# Fitting an antibody to an Enterococcus DUF7448 protein

How can an antibody grip a surface that mixes aromatic rings with charged groups? On this DUF7448 domain-containing protein from Enterococcus, tyrosines and a tryptophan lie among acids and lysines, so a binder must cover nonpolar surface while satisfying polar neighbours. Every structure and outcome here comes from prediction, with no binding measured.

Target: MWKDYVSLKELKKDLIFKKIVEWSESELILEDGTKLEVVCSEYDCCAYAGGEFKNVKLDAVITDIKIFDKGKRGYNGDGHTSYAEVVVYHNRNEIAKAKCTANDGNGGYYYSVCALKVKDKLCVVTDA

Starting antibody Fv: VH: QVQLQQSGPELVKPGASVKMSCKASGYPFINLIIGWVKQRTGQGLEWIGEIDLNDGEAYYNEKFKDKATLTADKSSNTAYMQLSSLTSEDSAVYFCARIKGKVTGALDYWGQGTTVTVSS VL: DIELTQSPASLSASVGETVTITCRASGNIDKLLAWYQQKQGKSPQLLVYKTSELADGVPSRFSGSGSGTQYSLKINSLQPEDFGSYYCQHVDDDGVWTFGGGTKLEIK

Predicted complex (target, then binder):
Amino acid sequence: MWKDYVSLKELKKDLIFKKIVEWSESELILEDGTKLEVVCSEYDCCAYAGGEFKNVKLDAVITDIKIFDKGKRGYNGDGHTSYAEVVVYHNRNEIAKAKCTANDGNGGYYYSVCALKVKDKLCVVTDA
Amino acid sequence: QVQLQQSGPELVKPGASVKMSCKASGYPFINLIIGWVKQRTGQGLEWIGEIDLNDGEAYYNEKFKDKATLTADKSSNTAYMQLSSLTSEDSAVYFCARIKGKVTGALDYWGQGTTVTVSS
Amino acid sequence: DIELTQSPASLSASVGETVTITCRASGNIDKLLAWYQQKQGKSPQLLVYKTSELADGVPSRFSGSGSGTQYSLKINSLQPEDFGSYYCQHVDDDGVWTFGGGTKLEIK
């Protein structure tokens, strides 16, 4: 019944010190075949979550990943959307960024969760 | 508007069983999960268990495993709780509430409660 | 399993005062803590979830905070409608839901 989410620290263990060799809007593929995906890990009815990578630097080694909360927008009764950014670093340099959202659907009565997925591990990015 | 409507009050004798209902309405739900909470007069809140209306899977607080039975009817968005072998300790208000999910970790819509009175 | 200890058990305050209610967990709950208000004879209502997120329609005079094992609900500038009982709640990784023992907030 309950999804098993891990910390970002735990998720990073499979990613740190590996090169990004391919990417799409929904995933990064590392030199050993490991995938870092942005997924909608939970939702109900008319809510959804997800994110898109842009401007990924190929052949860059991952040294850190951070998640930044970018707030929530909407009106009571009309639903809300939560925003976040996932930033992948080589040292202090951004080498990939995904803009992520999760909404709670029409009227705000539903829910969704945006998560990072690596293998069988999920890490929450944002939810609504 | 989302509503959880619970069945009316019950007056029952010790040793009997009672079955109460909790119907969700207002929006189409695909993945509705209903939790059940007990509150004795002047006391705090106590978790009983939950049921996923989509697949009928129920999970129980160990304390209530032999007392409560949770069932569901997906077609009517209705959850049911049956309490068996009633004693005076079972006299309480029983609430149903929607679980918004593990990540939120909270009960965001509550029914009005069903009062059960066990009298000798 | 996680236990939640609320304090104080009861509290008297006047309209316009600011009050703080605390909830202590027996182990780290990683900010997964909710607060409910229950008025006499009514159902509980969600106020705060994930430590500090206000539920829809909850006035901004309510705020939650905390980390690790220590959490608080603060009510600024009490209004007549704020009197009642308050409960904290956590759900663990095994799906076990735990409520605090409650705090009764009464008018002085």

HC and LC mark heavy- and light-chain residues, numbered sequentially along each chain; unmarked residues belong to the target. Each variant is compared with the parent sequence, the best design so far.

## Variant 1

With tyrosine in place of LC Asp56 and asparagine in place of LC Gly95, is binding up, down or flat?

Result: Flat, by prediction, so the parent sequence stays. Both original residues only graze the target. The tyrosine rests on His80 and hydrogen-bonds to the Gly77 backbone, while the asparagine packs and hydrogen-bonds with Trp2. However, LC Val91 and LC Trp97 lose Trp2, perhaps cancelling the gains.

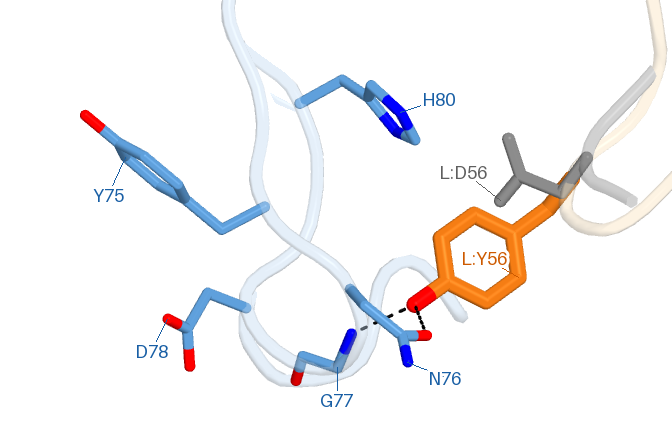
Tyrosine (orange) in place of LC Asp56 (gray), with target residues including Gly77 and His80 in blue. Each close-up shows one of several predicted models, with close polar atoms joined by dashes; the description keeps to bonds found in a majority of the models.

## Variant 2

Does tyrosine in place of LC Asp94 affect binding?

Result: It seems to: predicted binding weakens. This CDR-L3 aspartate has no steady target contact, and the variant cannot be placed reliably, so contacts do not explain the loss.

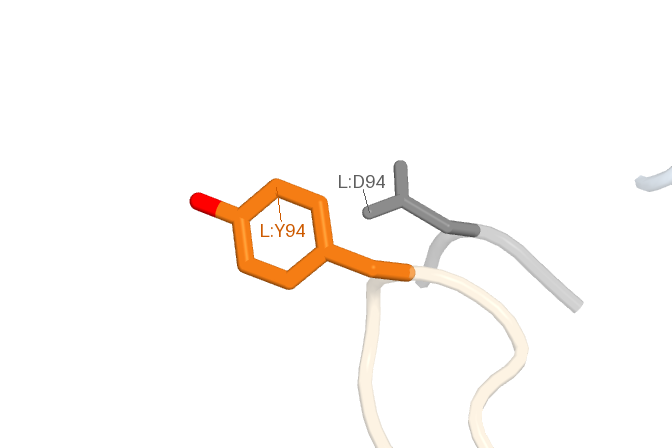
Tyrosine in place of LC Asp94, with no target residue near enough to draw.

## Variant 3

Should you prioritize asparagine in place of HC Val103 together with isoleucine in place of LC Gly95?

Result: No; predicted binding falls. The CDR-H3 valine nestles against Tyr5, Val113, Val124 and Asp127, a largely nonpolar patch that may suit an amide poorly. The glycine only brushes Trp2. The variant's pose is uncertain, and either change could be responsible.

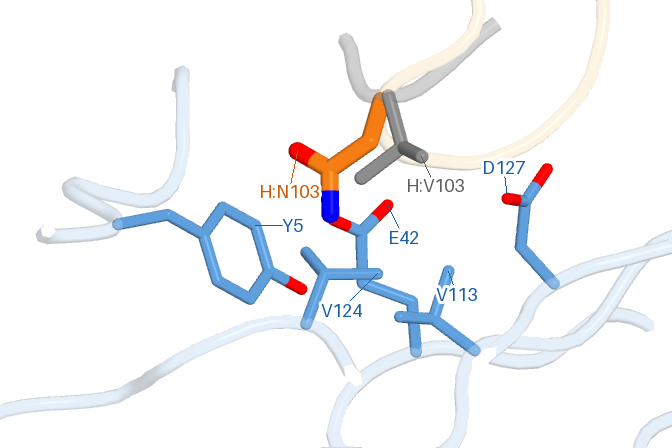
Asparagine in place of HC Val103, overlaid on the parent pose near Tyr5, Val113 and Val124.

## Variant 4

True or false: arginine in place of HC Ile30 makes binding less tight.

Result: True, as modelled. The CDR-H1 isoleucine packs against Cys45, and its backbone hydrogen-bonds to Asp44. Despite that nearby acid, arginine yields no dependable pose; a compact nonpolar group may fit better.

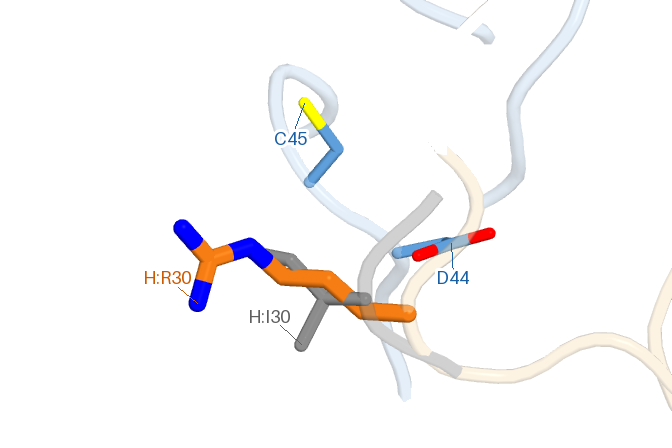
Arginine in place of HC Ile30, beside Asp44 and Cys45.

## Variant 5

Suppose phenylalanine is introduced in place of HC Tyr27. What happens to binding?

Result: It is expected to weaken. The tyrosine lies against the target's Tyr109 and Tyr110. Phenylalanine keeps the ring, yet the pose becomes uncertain. The hydroxyl apparently matters, though the contacts do not show why.

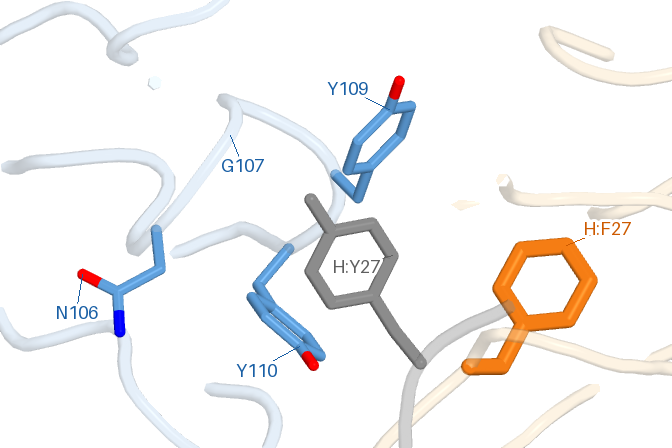
Phenylalanine in place of HC Tyr27, overlaid on the parent pose near target Tyr109 and Tyr110.

## Variant 6

Does the antibody lose affinity with valine in place of HC Pro28 and methionine in place of LC Gly95?

Result: Yes, predicted affinity is lost, and no reliable pose emerges. Proline rests on Cys45 and may stiffen CDR-H1, while methionine adds bulk where glycine skims Trp2. Their effects cannot be separated.

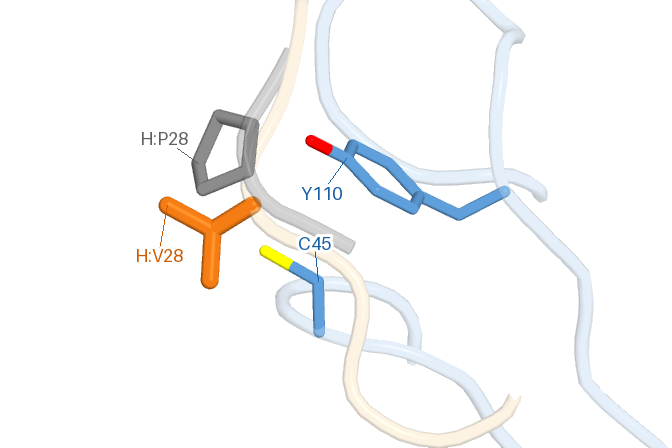
Valine in place of HC Pro28, near Cys45 and Tyr110.

## Variant 7

With phenylalanine in place of HC Gly101 and leucine in place of HC Val103, is binding up, down or flat?

Result: Down, by prediction. The glycine hardly reaches Trp2, while the valine already fits against Tyr5, Val113, Val124 and Asp127. Enlarging both may crowd CDR-H3, but the variant's placement is too uncertain to tell.

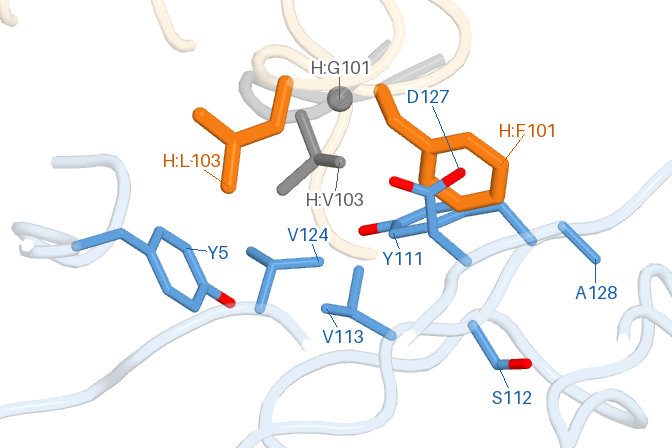
Phenylalanine in place of HC Gly101 and leucine in place of HC Val103, near Tyr5, Tyr111 and Val113.

## Variant 8

Does alanine in place of HC Lys100 affect binding?

Result: It seems to: computed binding weakens. The lysine packs against Tyr111, as its long hydrocarbon stem allows. Alanine is probably too short to do so, and leaves no clear pose.

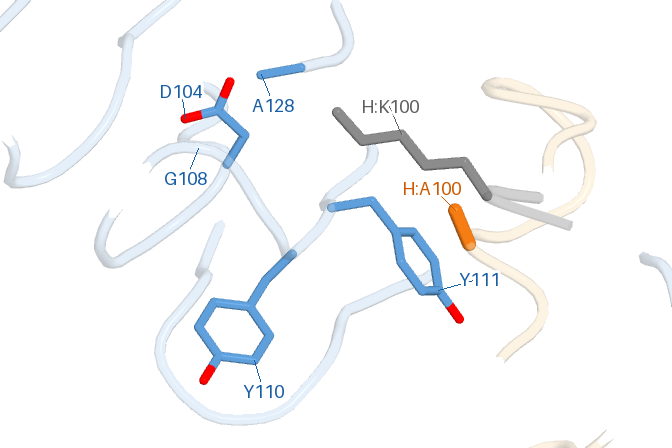
Alanine in place of HC Lys100, near Asp104, Tyr110 and Tyr111.

## Variant 9

Should you prioritize threonine in place of HC Lys102?

Result: No; predicted binding falls. This CDR-H3 lysine lies against Trp2 and Lys3. Short, branched threonine may lack its reach and flexibility, though the variant's position is unresolved.

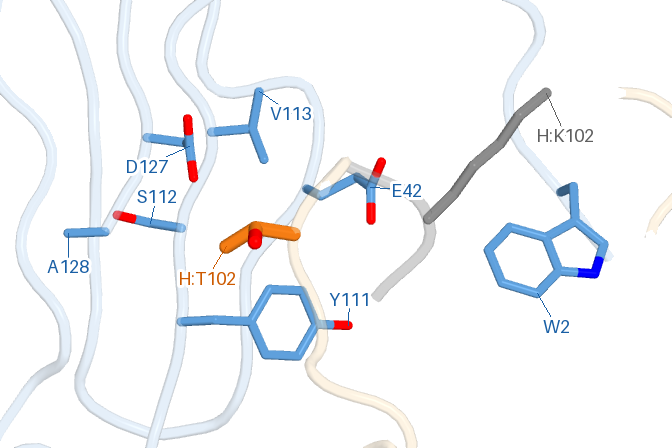
Threonine in place of HC Lys102, overlaid on the parent pose near Trp2 and Glu42.

## Variant 10

True or false: tryptophan in place of HC Glu50, with alanine in place of LC Leu54, makes binding less tight.

Result: False; predicted binding is far tighter, and both changes enter the parent sequence. In CDR-H2, the glutamate's hydrogen bond to Trp2 gives way to packing between two tryptophans, which plausibly buries more nonpolar surface. LC position 54 has no steady target contact before or after, but its contribution is not tested separately.

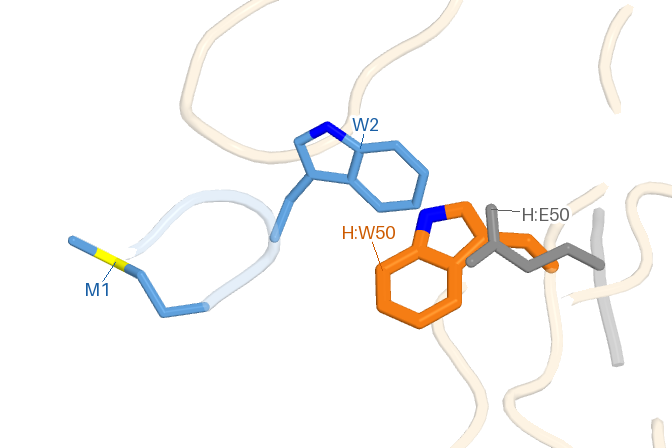
Tryptophan in place of HC Glu50, beside Met1 and Trp2.

## Variant 11

Suppose asparagine is introduced in place of LC Glu53. What happens to binding?

Result: It is expected to weaken. The CDR-L2 glutamate forms a salt bridge with Lys72. Shorter, neutral asparagine keeps no steady contact, so the lost charge pair is the likely cause.

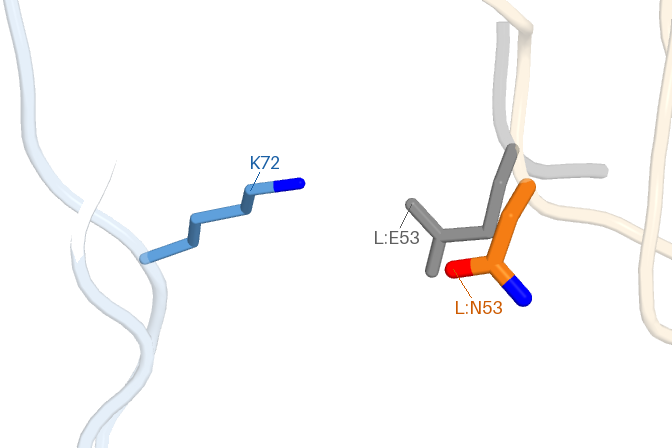
Asparagine in place of LC Glu53, near Lys72.

## Variant 12

Does the antibody lose affinity with tyrosine in place of HC Asn31 and leucine in place of HC Gly101?

Result: Yes, predicted affinity drops sharply, with no trustworthy pose. The asparagine hydrogen-bonds to the Tyr43 backbone and, through its own backbone, to Asp44 and Tyr111. The glycine lightly touches Glu42 and Tyr111. Added bulk at either position could disrupt this arrangement.

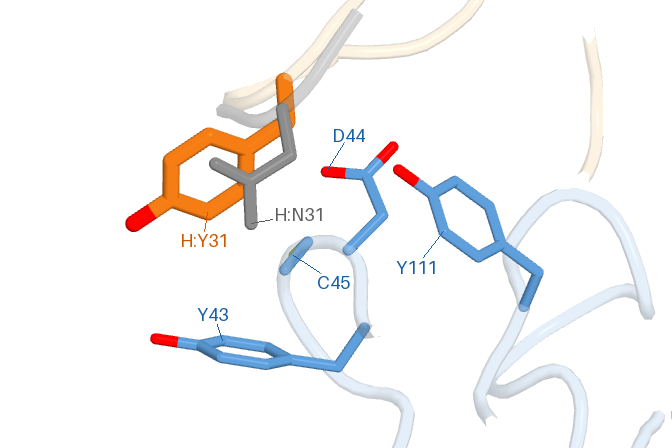
Tyrosine in place of HC Asn31, near Tyr43, Asp44 and Tyr111.

## Variant 13

With tyrosine in place of HC Lys102, is binding up, down or flat?

Result: Far down, by prediction. In this parent, the lysine packs against Trp2 and Glu42, and its backbone hydrogen-bonds to Glu42. Tyrosine, like threonine, gives no settled pose, suggesting a need for a slender, flexible and perhaps positive side chain.

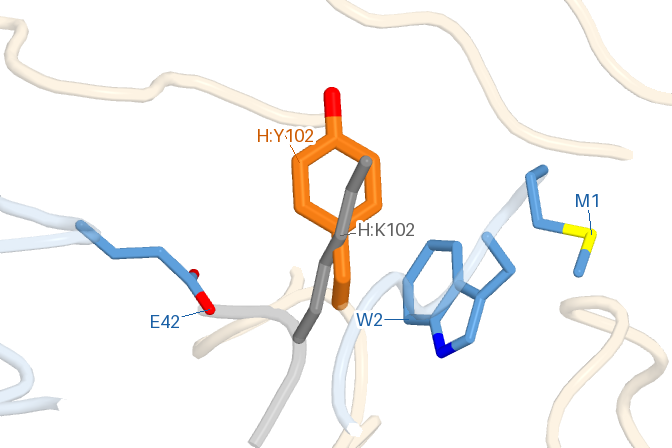
Tyrosine in place of HC Lys102, overlaid on the parent pose near Met1, Trp2 and Glu42.

## Variant 14

Does lysine in place of HC Asp55 affect binding?

Result: It seems to: predicted binding improves, and the change joins the parent sequence. Neither residue steadily contacts the target, but HC Ile33 now packs on Trp2. The charge reversal may act indirectly, perhaps by adjusting CDR-H2.

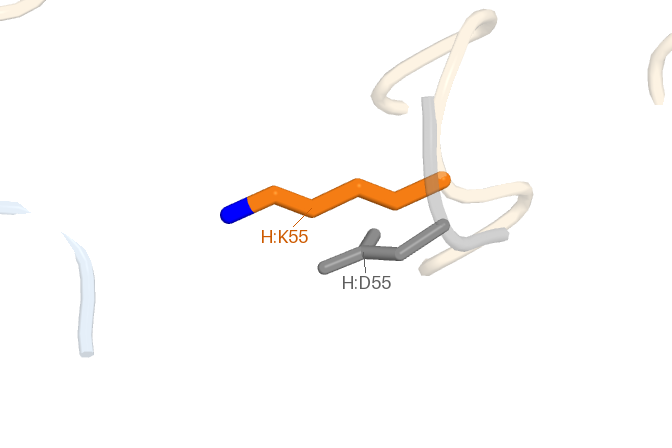
Lysine in place of HC Asp55, with no target residue near enough to draw.

## Variant 15

Should you prioritize leucine in place of HC Phe29?

Result: No; predicted binding falls steeply. Phenylalanine packs against Asp44 and Tyr110, whereas leucine keeps only Tyr110. HC Gln1 gains contact with target Tyr109, but HC Ile33 loses Trp2. The larger, flat ring may brace CDR-H1.

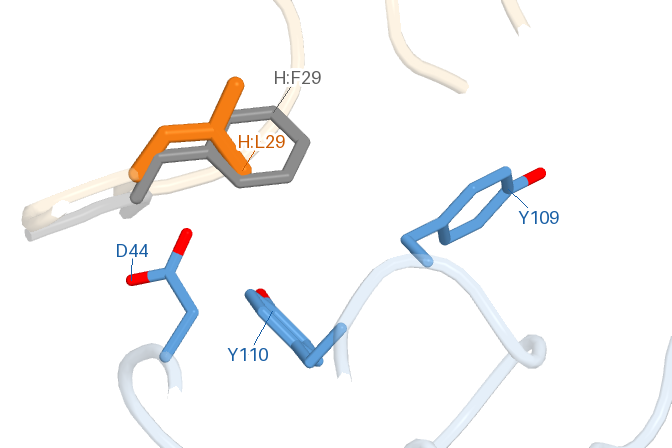
Leucine in place of HC Phe29, near target Asp44, Tyr109 and Tyr110.

## What this target wants

The best design is variant 14, carrying HC Trp50, HC Lys55 and LC Ala54. It is predicted to bind far better than the starting antibody, with moderate confidence in the modelled interface.

Final sequence: VH: QVQLQQSGPELVKPGASVKMSCKASGYPFINLIIGWVKQRTGQGLEWIGWIDLNKGEAYYNEKFKDKATLTADKSSNTAYMQLSSLTSEDSAVYFCARIKGKVTGALDYWGQGTTVTVSS VL: DIELTQSPASLSASVGETVTITCRASGNIDKLLAWYQQKQGKSPQLLVYKTSEAADGVPSRFSGSGSGTQYSLKINSLQPEDFGSYYCQHVDDDGVWTFGGGTKLEIK

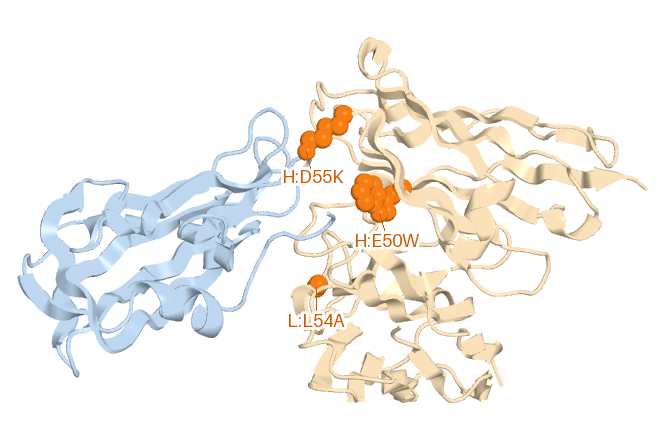
The final complex, with the target pale blue, the antibody pale orange and changed side chains as orange spheres.

The predictions favor surrounding Trp2 with aromatic and aliphatic groups: HC Trp50, HC Ile33, HC Ile99, LC Val91 and LC Trp97. In CDR-H1, they favor keeping HC Tyr27 and HC Phe29 against the target's tyrosines, HC Pro28 and HC Ile30 against Cys45, and HC Asn31 bonded to the Tyr43 backbone. In CDR-H3, they favor long lysines at HC 100 and 102, and compact HC Val103 against Tyr5 and Val113. Charge pairing also features, with LC Lys50 meeting Asp127 and an acid preferred at LC 53, near Lys72.

The predictions discourage shortening those CDR-H3 lysines, putting a ring at HC 102 or LC 94, and trimming the CDR-H1 aromatics. Bulk at HC 101 also looks risky, although that caution, like the preferences at HC 28, 31 and 103, rests only on paired changes.